How can a small protein cover a patch of aromatic rings without stranding the polar groups among them? That is the problem posed by this site on a peptidoglycan binding-like domain-containing protein from Streptomycetaceae, where tryptophans and tyrosines mix with amides, carboxylates and loop backbone.

The target sequence is: MRLDRIGKRAAVLMVTGLLGAGVCAGPAQASPSAGYIGDGYGNNSHGVWCVQHLVNDVAAGHGKGRPLAEDGVWGPNTKSWVRWYQGIDGRTQDGIVGRDTGGDLLLDGDQYYGGWNYCYTYVPSHF

The starting binder, 71 residues forming two helices joined by a proline-rich loop, is: QEERLQNERYRIMGEAIRQFRKENSGLIPKPGEEPPPPGSKDYEKMREKMAEPMREMMEKLEKKLEELEQQ

Here is the predicted structure of the unmutated complex.
């Protein structure tokens, strides 16, 4: 069994709509308390960079190249590609990187700078 | 029952990630440190250094998750 699929299956099994109860967690130095990323959130530039980088990793694996500038600036293009990722990931396509989308990105993307390393600090997840 | 199992999966995964980061802290960018650009020589060197530690931790994680699934 592929390890990325173990993590993805675990996240999928908890798509009950109740996982959002933890979204009110305060500021964080680790993924469970990292701020949400999207319209109306603080959008720390490191977190936005991570979202852009990890979505690009997934997009490249789907033959879409790397469509996002990895500039750490949240905008409509970044939101559109997050929604694209959420669609292929089987989640609500709201363009908001909360703990579900964030956890999936951390597991699906590059495991060195994105996944468990640099981006663990900045991308929300249940881990 | 299912919610409890998923929470335990999250806990096991989080512990593995934090242990990996602790054991490999010399390979983890410090707070505020910019990572090398993807595709650069420095990026590829760091990916190579991470490959074996990552593989080992993923094997341990997979075994723990399989044991959980059998309960």
């Amino acid at each position: 069994m592929r390890l990325d699929r173990i993590g993805k299956r675990a996240a999928v099994l908890m798509v009950t709509g109740l996982l959002g109860a933890g979204v009110c967690a305060g500021p964080a130095q680790a993924s469970p308390s990292a701020g949400y990323i999207g319209d109306g959130y603080g959008n720390n530039s490191h977190g936005v960079w991570c979202v852009q980088h990890l979505v690009n990793d997934v997009a490249a694996g789907h033959g879409k190249g790397r469509p996002l500038a990895e500039d750490g600036v949240w905008g409509p293009n970044t939101k559109s590609w997050v929604r694209w990722y959420q669609g292929i990931d089987g989640r609500t396509q709201d363009g908001i990187v909360g703990r579900d989308t964030g956890g999936d990105l951390l597991l699906d993307g590059d495991q060195y700078y994105g996944g468990w390393n640099y981006c663990y600090t900045y991308v929300p997840s249940h881990f | 029952q299912e919610e409890r199992l998923q929470n335990e999966r999250y806990r096991i995964m989080g512990e593995a990630i934090r242990q990996f980061r602790k054991e490999n802290s010399g390979l983890i960018p410090k707070p505020g440190e910019e990572p090398p650009p993807p595709g650069s020589k420095d990026y590829e060197k760091m990916r190579e250094k991470m490959a074996e530690p990552m593989r080992e931790m993923m094997e341990k994680l997979e075994k723990k998750l399989e044991e959980l699934e059998q309960q």

Every structure and every effect on binding described here comes from computation, not from experiment. Each variant is made from the current lead, the best design so far, and compared with it. Target residues are always identified as such, and all others belong to the binder.

How does the variant with Y10F and I28A bind compared with the starting design? It is predicted to bind about as well. In the first helix, F10 keeps the tyrosine's packing against target H126 and F127 but leaves target M14. In the loop, A28 only grazes target N117, where isoleucine packed, and L27 loses its backbone hydrogen bond to that residue. These losses seem tolerable together, but neither mutation is kept.

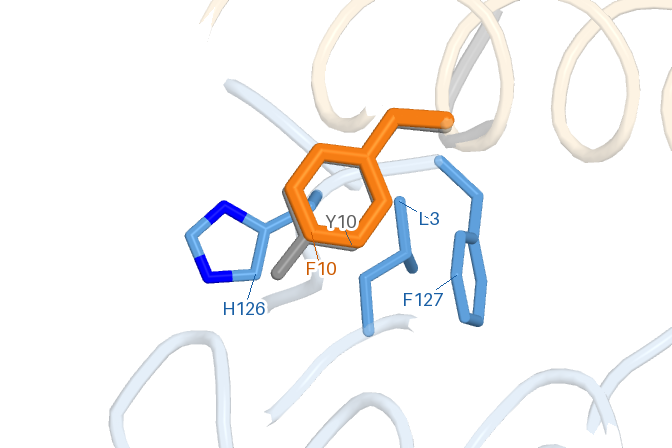
Y10F beside target L3, H126 and F127, with the old binder laid onto the new pose, the old side chain gray, the new one orange and target residues blue. These views use one predicted model apiece and draw its polar contacts as dashes; only those that persist from model to model count as bonds in the text.

Would I17L with I28K make the binder worse or better? Worse, by prediction. I17, in the first helix, lies against target W116, Y120 and F127, and I28 against target N117. The variant cannot be placed reliably, so its contacts are unknown. Either altered branching among the rings or a new charge in the loop could be responsible.

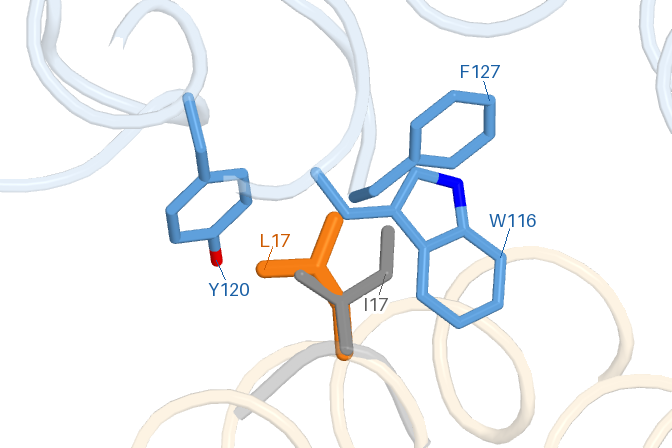
I17L laid onto the earlier pose, with target W116, Y120 and F127.

Is the effect of E2Q, R21V and Y43W on affinity positive, negative or null? The computed effect is strongly negative, and no trustworthy pose emerges. E2 has no stable contact, but R21, in the first helix, hydrogen-bonds to target T121 and the backbone of target W116 and N117. Y43, in the second, hydrogen-bonds to target D110. Valine's side chain cannot form such bonds and tryptophan lacks the hydroxyl, so either change may be costly.

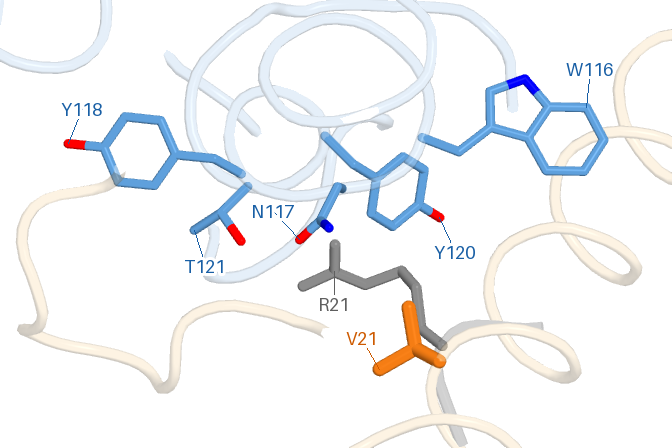
R21V laid onto the earlier pose, with target W116, N117, Y120 and T121.

How does the variant with P29T, P31V and M46N compare with the current lead? It is predicted to bind more tightly. In the loop, T29 gives up target Y113, stays against target Y118 and adds a backbone hydrogen bond to target N117, while V31 brushes target T121 and Y122. In the second helix, N46 keeps methionine's packing against target Y112 and adds a hydrogen bond to it. The new bonds plausibly help, though no mutation can be credited alone. All three are carried forward.

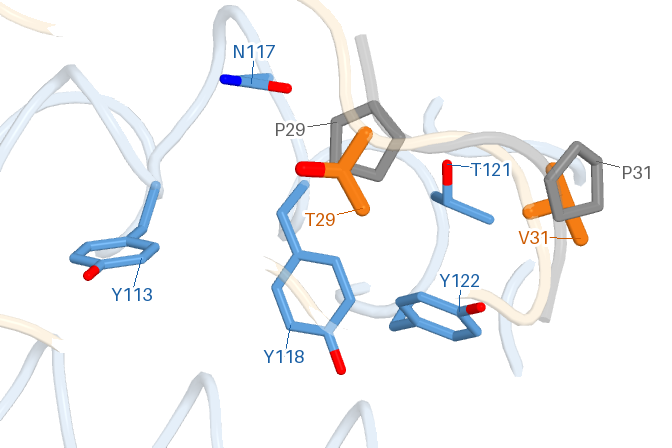
P29T and P31V with target Y113, N117, Y118, T121 and Y122.

Would G32Y make binding worse or better? The prediction is worse. The backbone of this loop glycine hydrogen-bonds to target Y122, whereas tyrosine finds no lasting contact. Glycine allows backbone angles that other residues resist, and the loop may need them to make this bond.

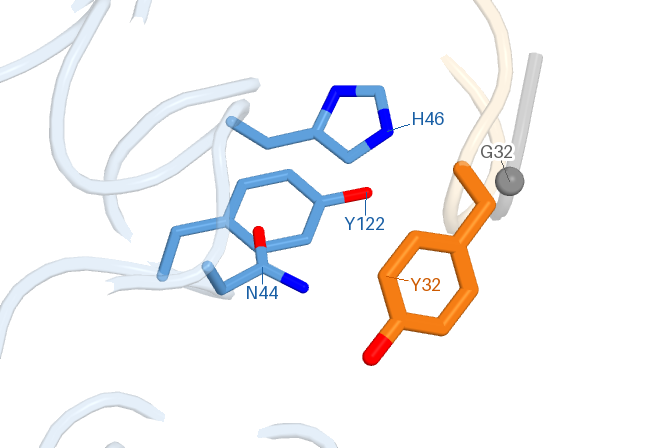
G32Y with target N44, H46 and Y122.

Is the effect of M50F positive, negative or null? Essentially null, as modelled. M50, in the second helix, rests against target Y112, and phenylalanine also reaches target Q111 and N117. The wider contact brings no evident benefit, so methionine stays.

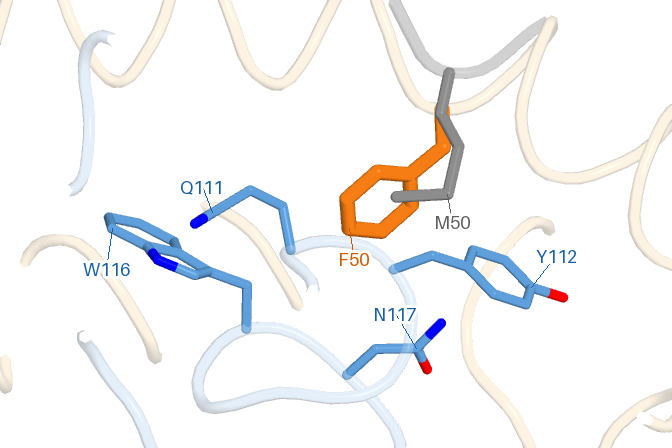
M50F with target Q111, Y112, W116 and N117.

How does the variant with M58Q and L65F bind relative to the current lead? It is expected to bind more tightly. The mutated residues, both in the second helix, explain little: Q58 trades packing against target L3 for a light touch on target L13 and M14, and F65 has no steady partner. The binder shifts, however, bringing Q6 against target D4 and M13 against target L3 as Y10 leaves target F127. The gain may come from this reseating. Both mutations are kept.

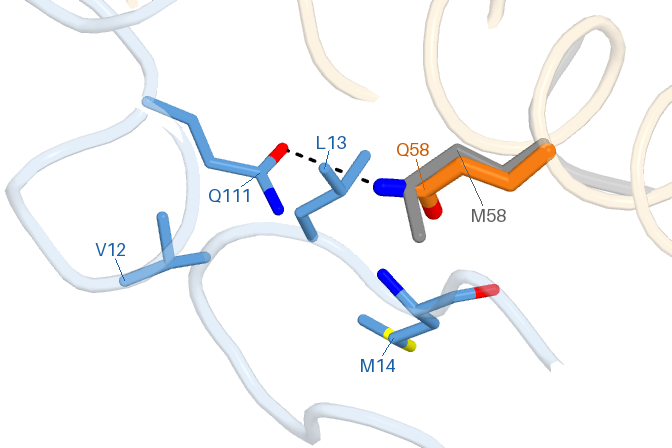
M58Q with target V12, L13, M14 and Q111, the old binder laid onto the new pose.

Would I28V make the binder worse or better? Neither, by prediction. Valine packs against target N117 as isoleucine does, suggesting that the extra carbon is dispensable. The current lead retains I28.

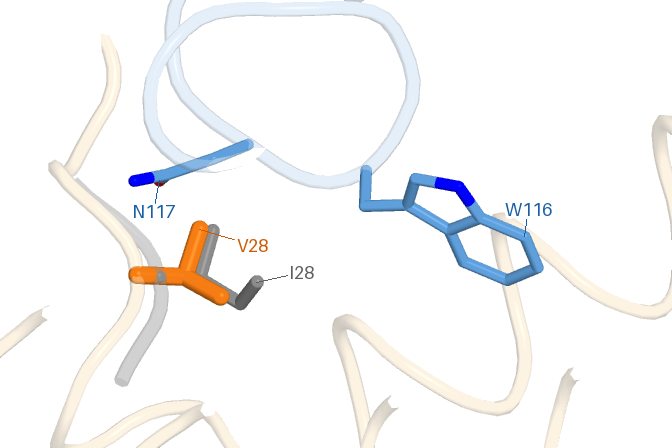
I28V with target W116 and N117.

Is the effect of E34P with N46Y positive, negative or null? Strongly negative, as computed. Loop position 34 only skims the target in either form. Y46 abandons target Y112 to bond and pack with target N117, while P38 loses target W49 and H53, although P35 picks up the tryptophan. The larger ring or the stiffer backbone may displace the loop.

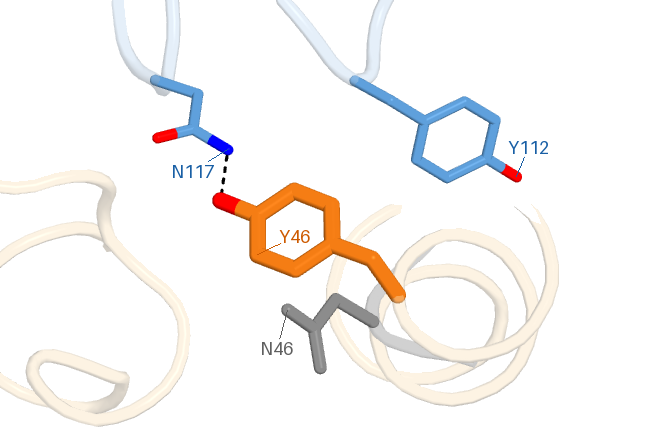
N46Y with target Y112 and N117.

How does the F65H variant compare with the current lead? It is predicted to bind more weakly. F65 has no stable contact and H65 merely grazes target L3, but Q6 loses target D4 and M13 loses target L3, while Y10 returns to target F127. This reverses the earlier contact changes, suggesting that phenylalanine helps position the binder indirectly.

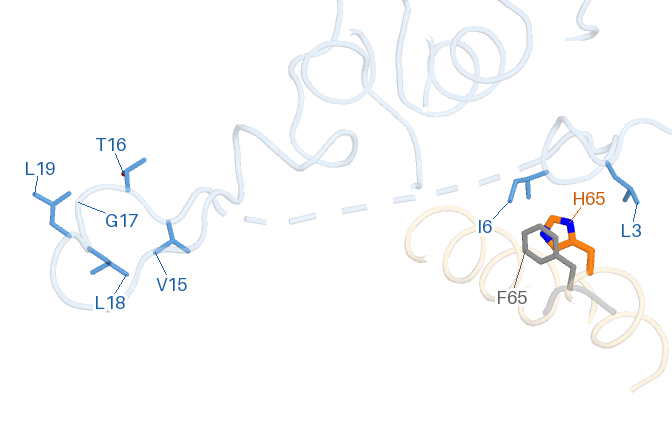
F65H with target L3, I6 and V15 through L19.

Would E8A with G14A make binding worse or better? Neither is expected. Both sit in the first helix. Position 8 stays clear of the target, while alanine's methyl group at 14 turns a glancing contact with target F127 into packing. That addition appears to count for little, and neither mutation is kept.

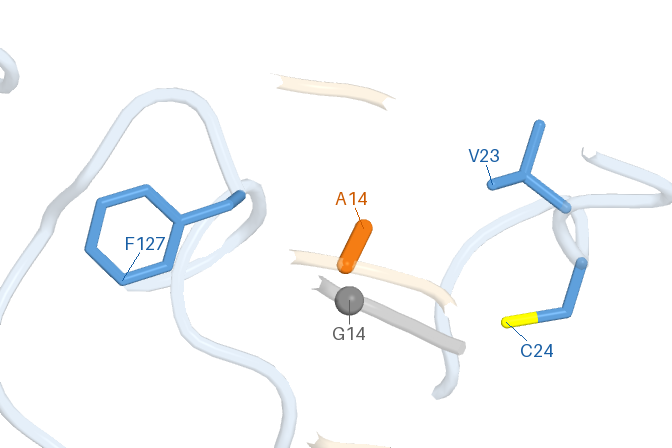
G14A with target V23, C24 and F127.

Is the effect of R21S with F65S positive, negative or null? The predicted effect is strongly negative. S21 loses arginine's hydrogen bond to the backbone of target N117 and its packing against target Y120, probably for lack of reach. S65 makes no steady contact, and Q6 and M13 lose the same partners as with F65H. Both mutations may contribute.

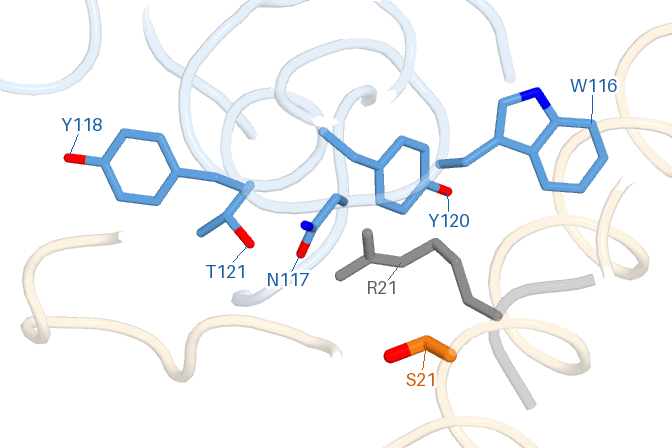
R21S with target W116, N117, Y118, Y120 and T121.

How does the variant with L27F and P35I bind compared with the current lead? Far more weakly, as modelled. F27, at the end of the first helix, preserves the backbone bond to target N117. In the loop, I35 keeps target Y113 and Y118 and gains target W49, which P38 loses. These modest changes do not explain so large a drop, though losing proline's rigidity might matter.

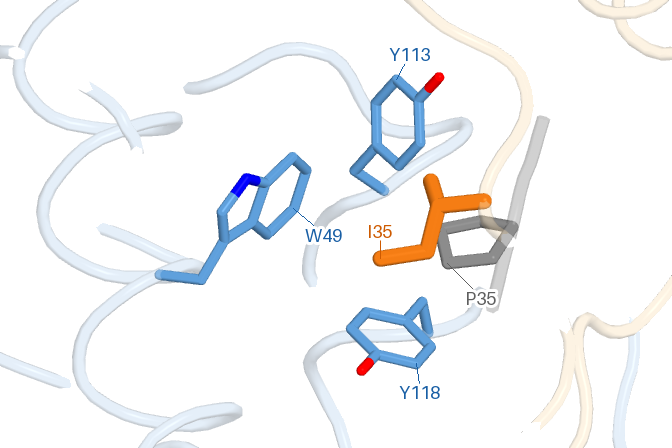
P35I with target W49, Y113 and Y118.

Would L5D make the binder worse or better? Neither, by computation. Y10 regains target F127, but neither leucine nor aspartate engages the target from this spot early in the first helix, which may be why a charge is tolerated. L5 stays.

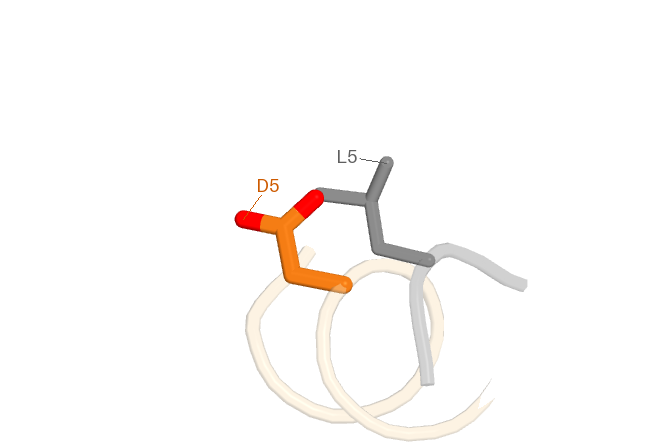
L5D, with no target residue near enough to draw.

Is the effect of L5K, R21A and L61E positive, negative or null? It is predicted to be strongly negative. K5 stays off the target, and A21 forfeits the contacts with target N117 and Y120. In the second helix, E61 scarcely reaches target W116, where leucine packed, although Q58 moves against that ring. Q6 and M13 again lose target D4 and L3, respectively. The missing hydrogen bond and the charge beside an aromatic surface are both plausible costs.

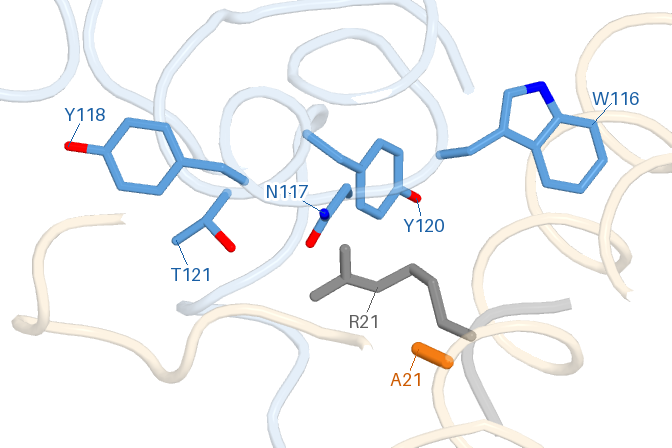
R21A with target W116, N117, Y118, Y120 and T121.

How does the R21Q variant compare with the current lead? It is predicted to bind more tightly. Glutamine gives up target Y120 but keeps the bond to the backbone of target N117, adds one to the backbone of target W116 and packs against that residue. Elsewhere, Y10 settles against target F127 and Y43 against target D110. Unlike valine, serine or alanine, glutamine seems to combine enough reach with a suitable polar tip, and it may fit more neatly than arginine. R21Q is carried forward.

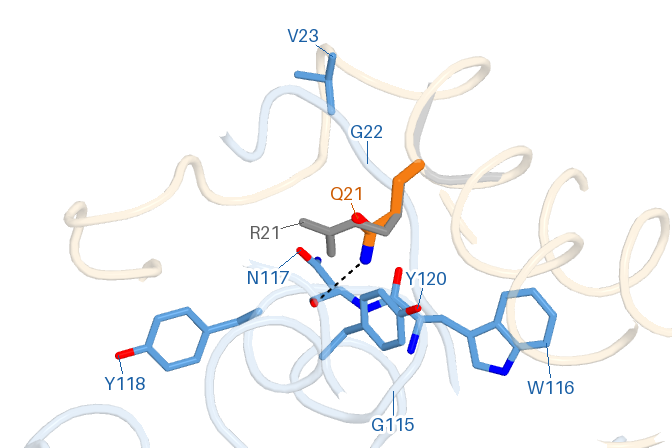
R21Q with target G115, W116, N117 and Y120.

Would F20Y with N24K make binding worse or better? Much worse, by prediction. In the first helix, Y20 still lies against target W116, and position 24 has no stable contact before or after. Yet A16 and Q21 lose their packing against that tryptophan and Q6 leaves target D4, while R18 gains a bond to the backbone of target F127. The added hydroxyl may disturb a close fit, though the lysine cannot be excluded.

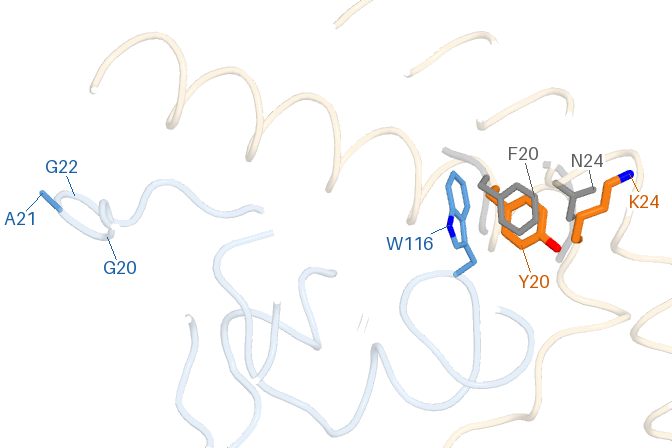
F20Y and N24K with target G20, A21, G22 and W116.

Is the effect of F20L positive, negative or null? Strongly negative, as modelled. Leucine still meets target W116, and I28 and M50 join it there, but A16 loses that ring, Q6 loses target D4 and Y10 loses target L3. A flat, unsubstituted phenyl ring appears to seat the first helix in a way that hydrophobicity alone cannot.

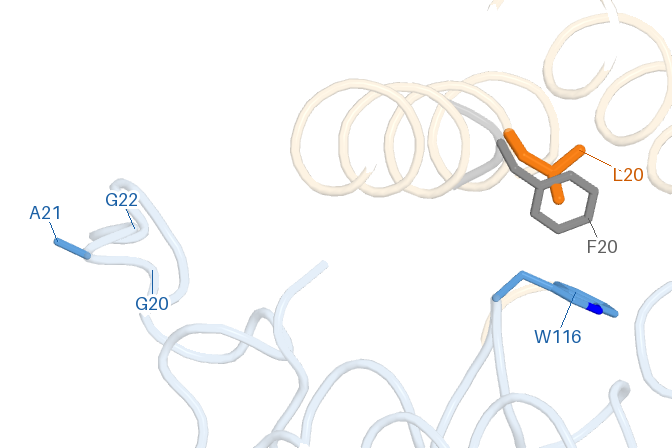
F20L with target G20, A21, G22 and W116.

How does the variant with L27A and E62K bind compared with the current lead? It is expected to bind more weakly. A27 brushes target Y112 and N117 as leucine does, while K62, in the second helix, loses a faint contact with target A11 and V12. Farther away, P38 leaves target W49 and H53, and Y43 stops packing against target D110. Those losses may explain the decline, but they cannot be assigned to either mutation.

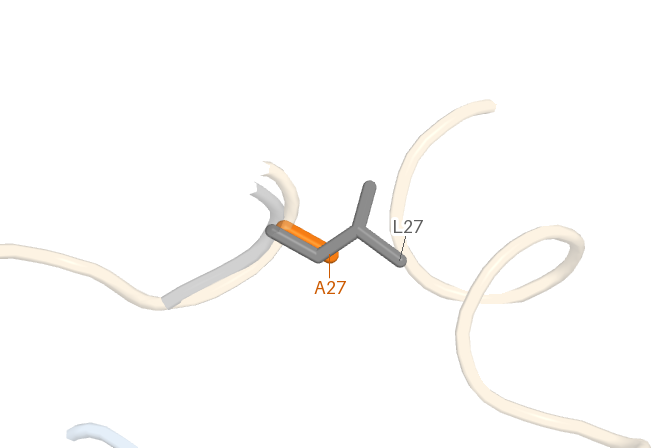
L27A, with the old binder laid onto the new pose and no target residue near enough to draw.

The best design carries R21Q, P29T, P31V, M46N, M58Q and L65F. Its interface is modelled with confidence, and it is predicted to bind far better than the starting design.

Its sequence is: QEERLQNERYRIMGEAIRQFQKENSGLITKVGEEPPPPGSKDYEKNREKMAEPMREMQEKLEKKFEELEQQ

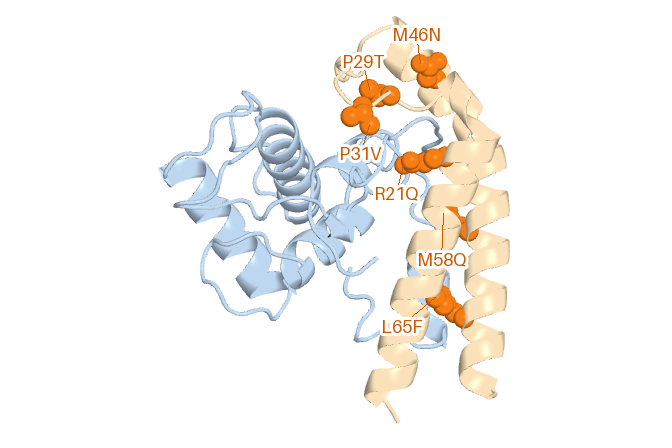
The final complex, with the target pale blue, the binder pale orange and side chains that differ from the start as orange spheres.

The predictions favor a close, nonpolar cover for target W116, supplied by A16, I17, F20, M54, M57 and L61, with phenylalanine preferred at 20. Beside it, position 21 wants a hydrogen-bonding side chain that reaches the backbone of target W116 and N117, and glutamine is the best of those tried. Y10, M13 and F65 gather around target L3 in the final design, and phenylalanine outperforms histidine at 65.

Along the loop, the favored design has backbone hydrogen bonds from T29 to target N117 and from G32 to target Y122, with P35, P36 and P38 resting on the target's aromatic rings. Y43 and N46 add polar side chains that bond to target D110 and Y112, respectively.

The predictions argue against leucine at 20 and a bulky replacement for G32. Less certainly, because these mutations come with others, they disfavor short side chains at 21, tyrosine at 20 or 46, a charge at 61 and the loss of P35. Extra packing at 14 or 50 brings no clear gain, so the better prospects are changes that satisfy the target's polar groups while keeping the first helix and the loop seated.